# Shaping a minibinder against a restriction endonuclease

The target is a restriction endonuclease from Rhodobacterales, or possibly one domain of it.

Target sequence: MDKDQILKRVLAMFDVPVLQNNLRGLWVELMVAEILGPDWKQVGNDWAAWDLERSDGLRVEVKQSASAQSWGNSTTSPRFSIAAAKAYYPDGKTYTPNHSGRRLADLYIFAWHEGGDQRIVSEWRFFVIPAEQLPRQQKSIGLKAIRNLAAEIGAADLREKVTQMAA

Starting binder: RRRRRRRRGDEDEEEEEERELREILKELLKYLKKRFKKYTGGDPERAERMARRFLRYFKKKIKRWMKEQRQQ

Predicted complex (target, then binder):
Amino acid sequence: MDKDQILKRVLAMFDVPVLQNNLRGLWVELMVAEILGPDWKQVGNDWAAWDLERSDGLRVEVKQSASAQSWGNSTTSPRFSIAAAKAYYPDGKTYTPNHSGRRLADLYIFAWHEGGDQRIVSEWRFFVIPAEQLPRQQKSIGLKAIRNLAAEIGAADLREKVTQMAA
Amino acid sequence: RRRRRRRRGDEDEEEEEERELREILKELLKYLKKRFKKYTGGDPERAERMARRFLRYFKKKIKRWMKEQRQQ
Repeated sequence: MDKDQILKRVLAMFDVPVLQNNLRGLWVELMVAEILGPDWKQVGNDWAAWDLERSDGLRVEVKQSASAQSWGNSTTSPRFSIAAAKAYYPDGKTYTPNHSGRRLADLYIFAWHEGGDQRIVSEWRFFVIPAEQLPRQQKSIGLKAIRNLAAEIGAADLREKVTQMAA
Repeated sequence: RRRRRRRRGDEDEEEEEERELREILKELLKYLKKRFKKYTGGDPERAERMARRFLRYFKKKIKRWMKEQRQQ
């Protein structure tokens, strides 16, 4: 496959306003990591129980949804997965069961999109909720319940909100 | 330049694939920096950081696509 064909394949996946769910998830993680700043890194393995980590060890899970879906449907009543991980690999190698059932992230960031273009950072809305405030027994949470737990904020306020909640 | 004896082709193909991959990633970075600048409010340094992170995720996928085409 030549360079131009590979470029076209990558752009066909991302150069659209409605992203496939897995790619949208990647994009949102990249957005949040960048917004939070250089002391934050993406955790690099698929089995980690959290998505982002600050240099002092603070753990963040990022959940996302969008009104427009790549299969053509839309929703105004999204649900976000909040189930605690059953196991994880803290060093990337060692299988570690989560016998406590507690959520291993300290904070959850829920990202919600209703605009026209899921690639545009300013069109995303965010909610920051301590993991301990999420319903312990529920495996998912709806947007209405999220709005009852946290204020809706934009990208410009996200770093400050996270810093305040982690103080 | 002296032609070294052809190996069985495996090592030469891997070296060529890595060089091609680096060239592809370089070109993608140029395109994605421009695209990401639009999406992130016009900050070129932020756009470059995000584009580099995006390409790290896609590197393995691009490598797989290159191999699939060679085997057709």

The 72-residue binder lays two helices across a mostly helical surface. On its first helix, Ile24, Leu28 and Tyr31 cover the target's Ile6, Leu7 and Val10, while Phe36 and Tyr39 meet the target's Phe14. On its second, Met50, Phe54 and Tyr57 lie over the target's Leu23, Leu26, Trp27 and Leu30, and Trp65 reaches the target's first helix. Binder arginines form salt bridges with the target's Asp15 and Glu34.

Every structure and effect here comes from prediction, with no binding measured. Each step mutates the parent sequence, the best binder so far, and is compared with it.

## Step 1: Y39F/R49K/Y57A

Predicted affinity decreases sharply, and no reliable pose emerges. In the parent, Tyr39 rests on the target's Phe14, Arg119 and Ile120 and hydrogen-bonds to its Asp15, Arg119 and Val121. Phenylalanine keeps the ring but lacks the hydroxyl. The other mutations alter a salt bridge partner of the target's Glu34 and remove a ring from its Leu26, so any of them could contribute.

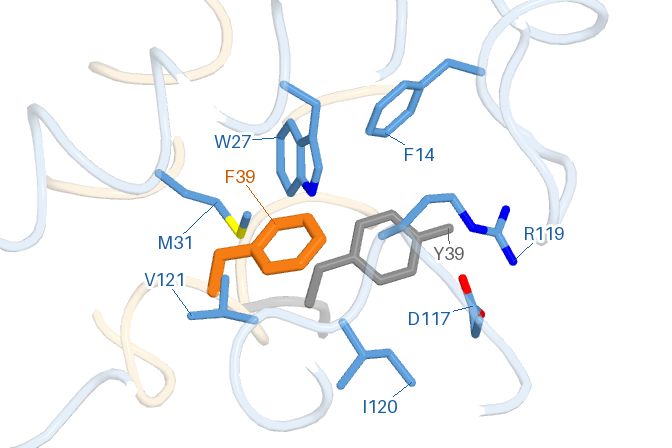
Y39F overlaid on the parent's pose near the target's Phe14, Trp27 and Arg119, with the old side chain gray, the new one orange and target residues blue. Here and below, any dashes link polar atoms that lie close in one sampled model; the text goes by what most predictions agree on, which may be fewer bonds.

## Step 2: Y39L/R49H

Again, predicted affinity falls steeply, with no dependable pose. Leucine has neither tyrosine's flat ring nor its hydroxyl. Histidine, short and mostly uncharged, is probably a poor stand-in for Arg49 opposite the target's Glu34.

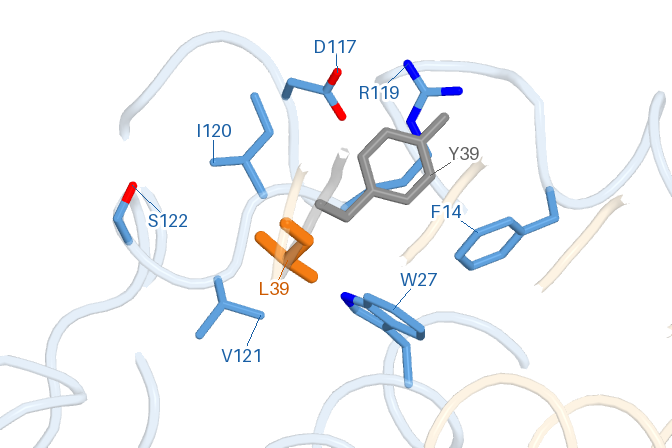
Y39L superimposed on the parent's pose, beside the target's Phe14, Arg119 and Ile120.

## Step 3: R1S/I24V/K60P

Predicted affinity increases, making this the new parent sequence. The smaller Val24 touches the target's Lys3 and Ile6 just as isoleucine did, while the binder's Glu27 slips off that lysine. Positions 1 and 60 have no steady hold on the target before or after. The contacts do not explain the gain.

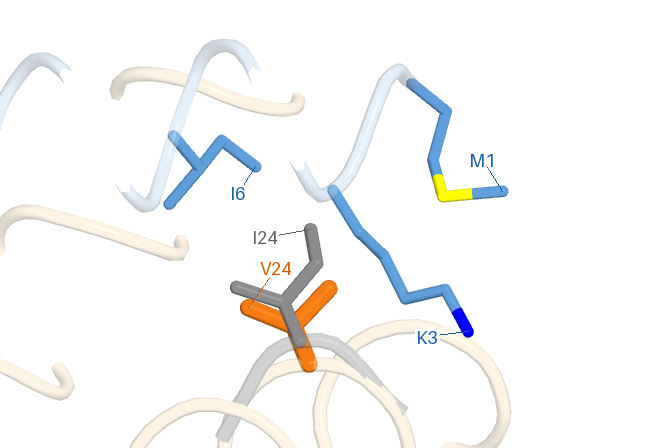
I24V with the target's Met1, Lys3 and Ile6.

## Step 4: R46A/Y57F

This pair increases predicted affinity and is carried forward. Ala46 still touches the target's Glu34 but cannot form a salt bridge, and the binder's Arg53 takes up that role. Phe57 stays on the target's Leu26 and also reaches its Gln42. Less crowding of positive charges may help, as may a more hydrophobic ring against leucine.

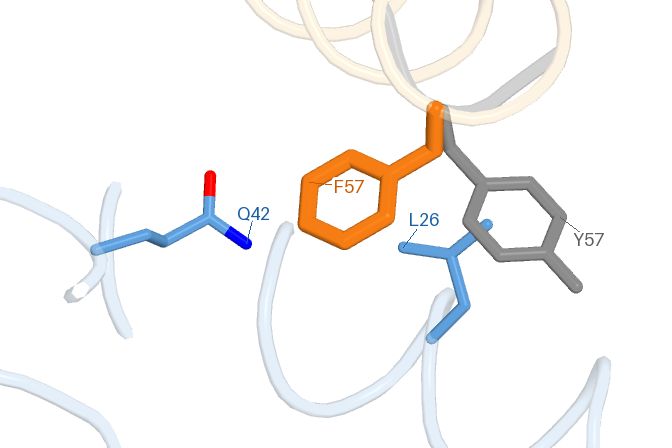
Y57F next to the target's Leu26 and Gln42.

## Step 5: L28I/R53V/R70K

Predicted affinity is essentially unchanged, so the parent stays. Ile28 keeps leucine's contacts with the target's Leu7 and Val10. Val53 still touches the target's Leu30 but gives up the Glu34 salt bridge, and Lys70 picks up the target's Met1. That bridge may be dispensable, or gains elsewhere may offset its loss.

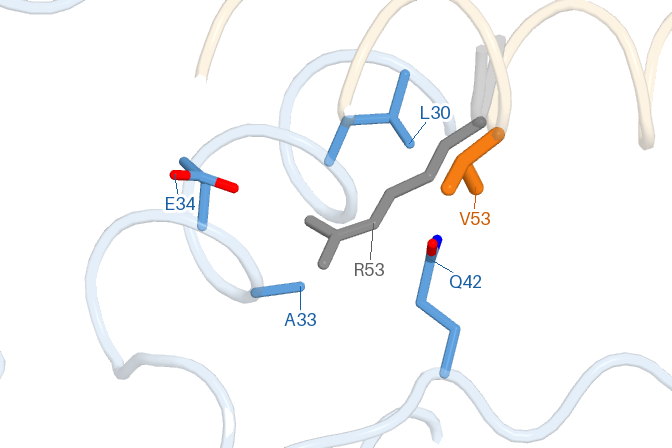
R53V near the target's Leu30, Ala33 and Glu34.

## Step 6: Y39L/R53K/M66A

A large decrease in predicted affinity follows, and the pose becomes uncertain. Lysine preserves the charge at position 53, while alanine shortens a side chain that lay on the target's Ile6. Tyr39 is the leading suspect, since the similar outcome in step 2 also involved Y39L.

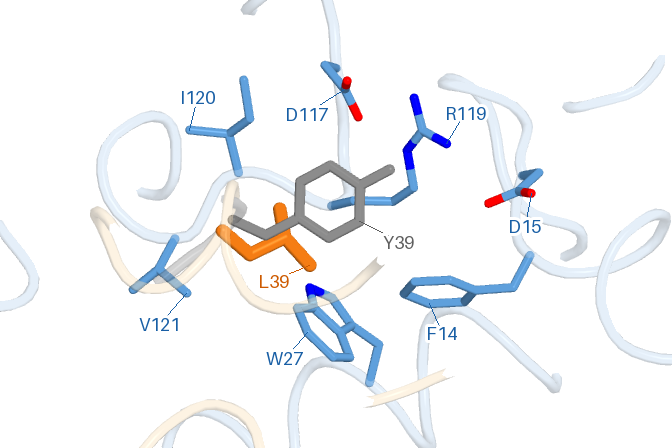
Y39L placed on the parent's pose, among the target's Phe14, Asp15, Trp27 and Arg119.

## Step 7: E27P/R35A

Predicted affinity drops a long way. Arg35 lay against the target's Leu11 and paired with its Asp15; alanine does neither. Pro27 touches the target's Leu7 but no longer its Lys3, and proline lacks the backbone NH that a helix needs for hydrogen bonding. Both lost charge pairing and a strained helix are plausible causes.

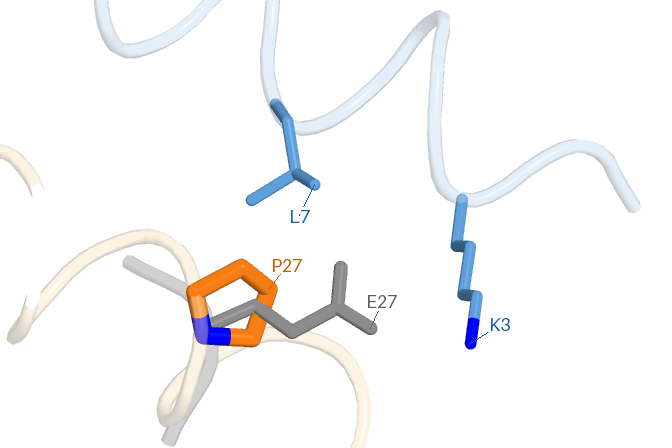
E27P beside the target's Lys3 and Leu7.

## Step 8: L28N/R35H/Q69E

The variant has much lower predicted affinity and no trustworthy pose. Polar asparagine seems ill suited to Leu28's place on the target's Leu7 and Val10, and histidine is unlikely to preserve the salt bridge to its Asp15. Gln69 only grazed the target, making it a less obvious culprit.

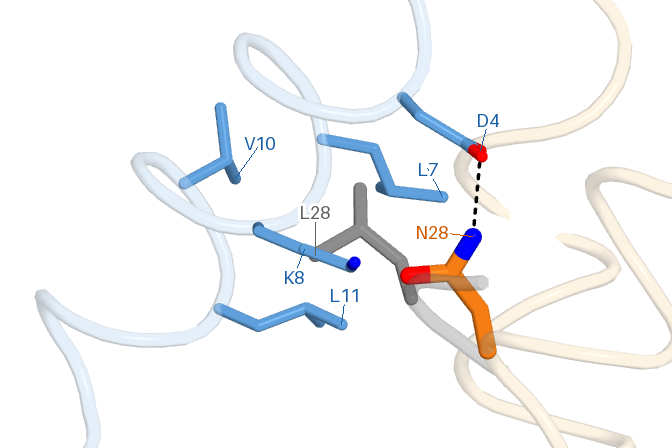
L28N with the target's Leu7, Val10 and Leu11.

## Step 9: F36T/Y39H/W65L

Predicted affinity decreases heavily, and the binder finds no clear placement. Phe36 and Tyr39 both covered the target's Phe14 and Trp27, while Trp65 covered its Arg9, Val10 and Met13. All three aromatics shrink at once, so their effects cannot be separated.

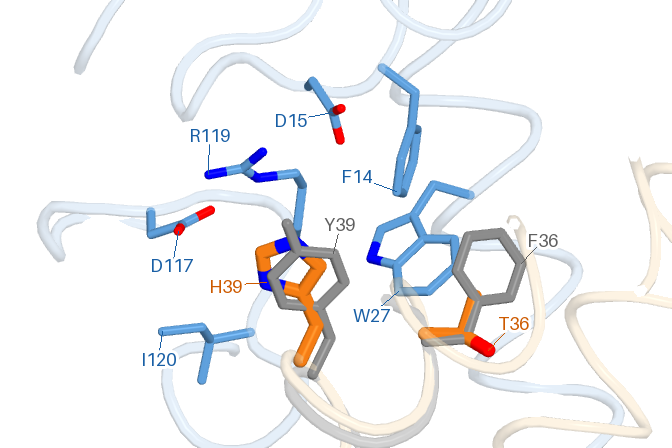
Y39H and F36T laid onto the parent's pose, near the target's Phe14, Trp27 and Arg119.

## Step 10: Y39A/M50F/W65M

Here too, the decrease in predicted affinity is large. Ala39 only brushes the target's Arg119, Ile120 and Val121, and the hydrogen bonds disappear. Even the backbone bond to Val121 goes, suggesting that tyrosine helps hold the main chain in place. Phe50 keeps methionine's partners, while Met65 loses the target's Arg9.

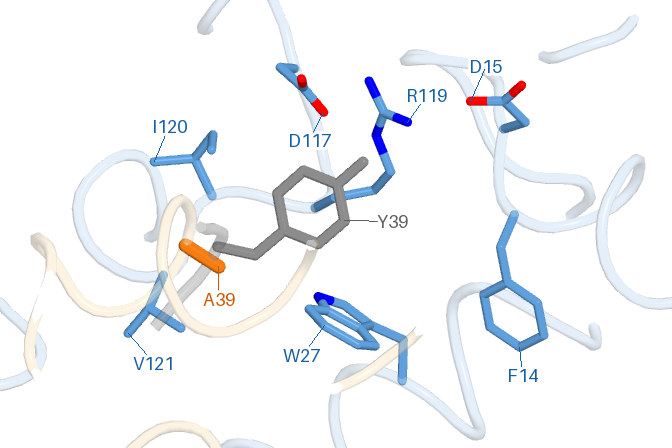
Y39A opposite the target's Arg119, Ile120 and Val121.

## Step 11: W65H/E68Q

These mutations greatly decrease predicted affinity. His65 hydrogen-bonds to the target's Arg9 but abandons tryptophan's packing on that residue, Val10 and Met13. Gln68 removes a negative charge that sat at the fringe of the same arginine. The new hydrogen bond apparently cannot make up for what is lost.

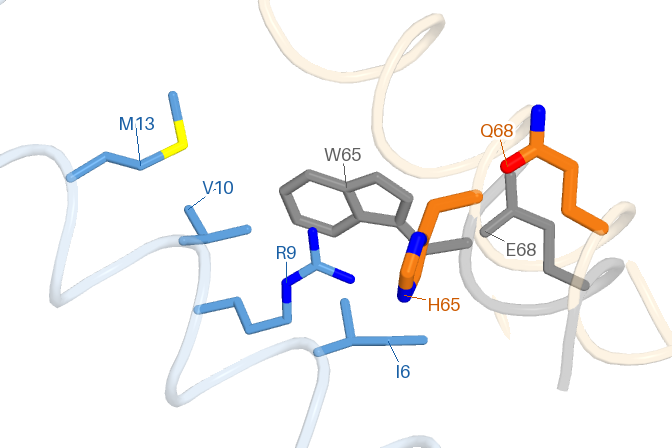
W65H and E68Q with the target's Ile6, Arg9, Val10 and Met13.

## Step 12: F36L/Y39H

Predicted affinity is far lower, without a convincing pose. Trp65 is intact this time, unlike in step 9, so changing positions 36 and 39 together is enough. Leucine and histidine probably cover the target's Phe14 and Trp27 less well than the larger rings do.

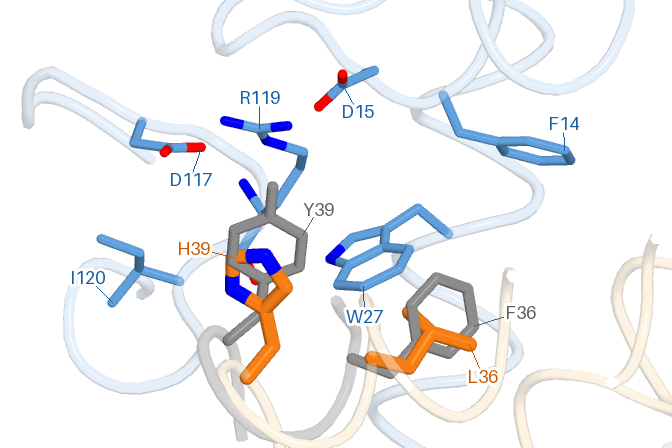
Y39H and F36L near the target's Phe14, Trp27 and Ile120.

## Step 13: L28F/Y31W/M50Y

The result is a steep decrease in predicted affinity. Phe28 adds the target's Leu11, Trp31 shifts from its Leu7 to Leu11 and Asp15, and Tyr50 extends to its Val121. Meanwhile, the binder's Val24, Tyr39 and Ala46 each lose a partner. The extra bulk may be prying the surrounding interface apart.

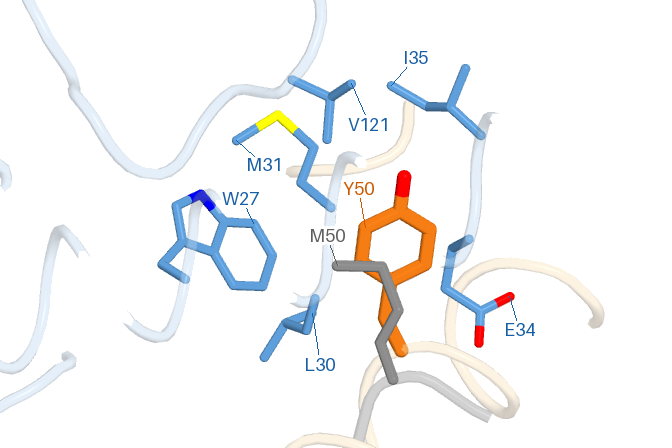
M50Y among the target's Trp27, Leu30, Met31, Glu34 and Val121.

## Step 14: F36M/F54Y/Q69W

Predicted affinity decreases markedly. Met36 and Tyr54 keep their predecessors' partners, and Trp69 settles on the target's Met1, so the contacts explain little. One possibility is that Tyr54's hydroxyl sits poorly among the target's Phe14, Leu23, Leu26 and Leu30. Another is that position 36 needs its ring.

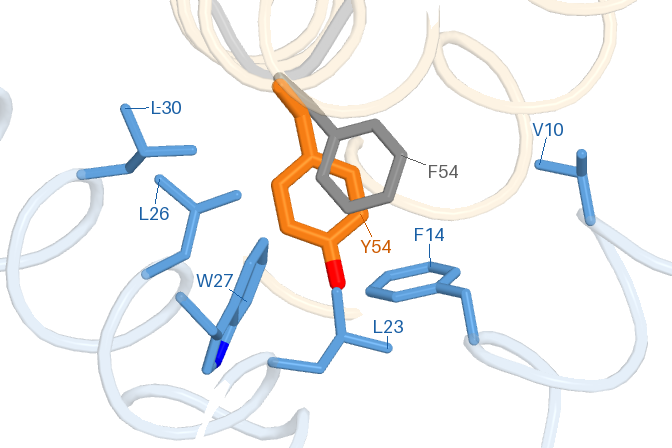
F54Y with the target's Phe14, Leu23, Leu26 and Leu30.

## Step 15: Y31M/W65L

Predicted affinity increases, and both mutations enter the parent sequence. The binder's flexible Met31 keeps the target's Leu7 and adds Leu11, which the binder's Leu28 and Leu32 now reach too. Leu65 retains only the target's Arg9, but the binder's Lys61 moves onto the target's Met13. Closer packing around Leu11 may drive the gain, and tryptophan is evidently not essential at position 65.

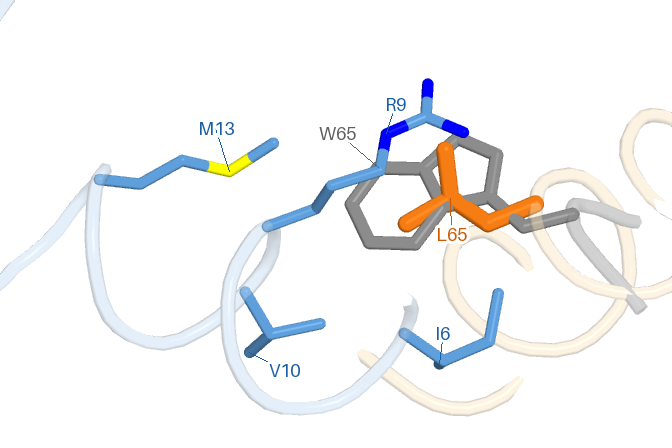
W65L beside the target's Arg9, Val10 and Met13.

## Step 16: E23F/M31F/R53P

A pronounced decrease in predicted affinity results. Phe23 leans on the target's Lys3 but cannot pair with its charge. Phe31 loses the target's Leu7, and the binder's Leu32 and Arg35 leave the target's Leu11. Pro53 forfeits the salt bridge to the target's Glu34, as valine did without net harm in step 5, so helix distortion is a likelier problem there.

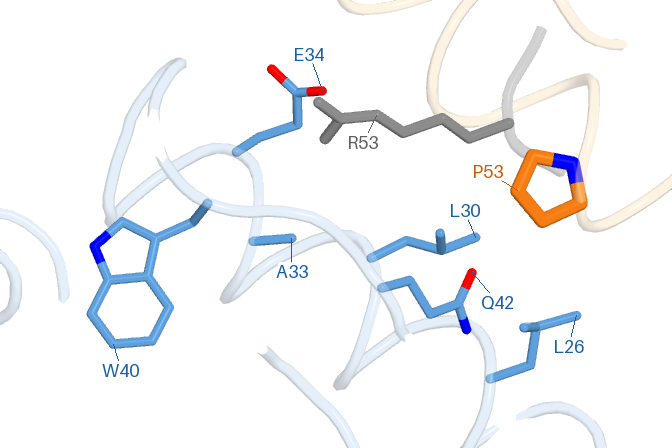
R53P near the target's Leu26, Leu30 and Glu34.

## Step 17: E20S/L32V/L65Q

Predicted affinity falls substantially. Ser20 lets go of the target's Met1, Val32 scarcely reaches its Leu11, and Gln65 only skims its Ile6 and Arg9. These shorter or more polar side chains seem to loosen the fit along the start of the target's chain.

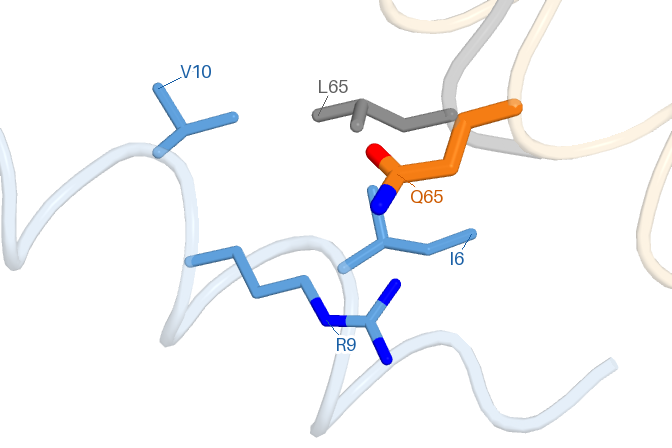
L65Q with the target's Ile6, Arg9 and Val10.

## Step 18: E20D/M31E/R56H

Predicted affinity increases, and the variant becomes the parent sequence. Asp20 keeps the target's Met1 and gains a salt bridge to its Lys3, a plausible source of the improvement. Glu31 loses the target's Leu7 but stays on Leu11, so position 31 need not be hydrophobic. His56, like the arginine before it, makes no lasting contact, while the binder's Arg35 gains the target's Phe14.

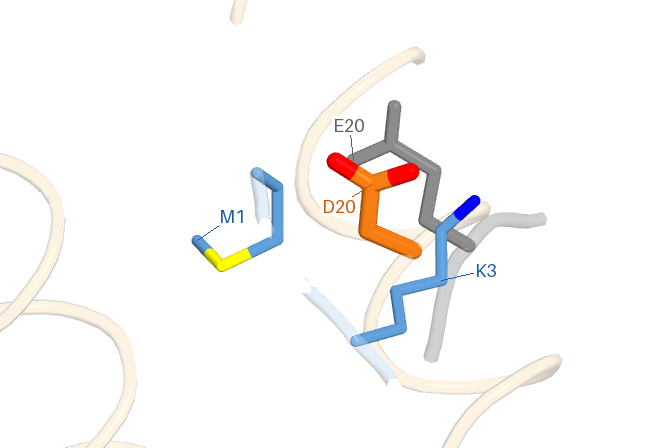
E20D next to the target's Met1 and Lys3.

## The final design

The best design comes from step 18 and carries R1S/E20D/I24V/Y31E/R46A/R56H/Y57F/K60P/W65L. Its predicted affinity is far above that of the starting binder, and its interface is modelled with confidence.

Final binder: SRRRRRRRGDEDEEEEEERDLREVLKELLKELKKRFKKYTGGDPEAAERMARRFLHFFKPKIKRLMKEQRQQ

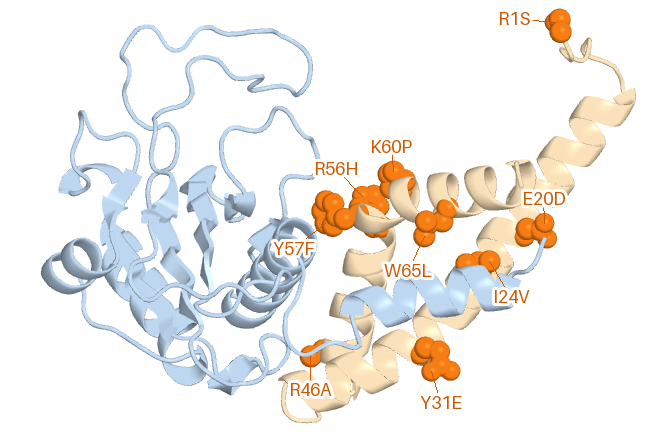
The final complex, with the target pale blue, the binder pale orange and side chains that differ from the start as orange spheres.

## What this target wants

Mutations always came in groups, so conclusions about single positions are inferences.

The predictions most consistently favor tyrosine at binder position 39, packed against the target's Phe14, Arg119 and Ile120 and hydrogen-bonded to its Arg119 and Val121. Every variant replacing it fared far worse. They also favor keeping Phe36, Met50 and Phe54 over the hydrophobic patch around the target's Trp27 and Leu30, with Phe57 on its Leu26.

Along the target's first helix, the predictions favor aliphatic side chains: valine at binder position 24, leucine or isoleucine at 28, and leucine at 32. Position 31 accepts flexible methionine or glutamate. Position 65 accommodates leucine, although it has no steady contact in the final model.

Around this core, complementary charges are favored. The binder's Asp20 and Glu23 pair with the target's Lys3, its Arg35 with the target's Asp15, its Arg49 and Arg53 with the target's Glu34, and its Glu68 with the target's Arg9. Arg46 can go, and Arg53 appears negotiable.

The predictions argue against polar replacements at binder positions 28, 54 and 65, added aromatic bulk at 28, 31 and 50, and loss of Arg35. Proline at 27 or 53 also looks unfavorable, though it is tolerated at 60, which has no steady contact with the target.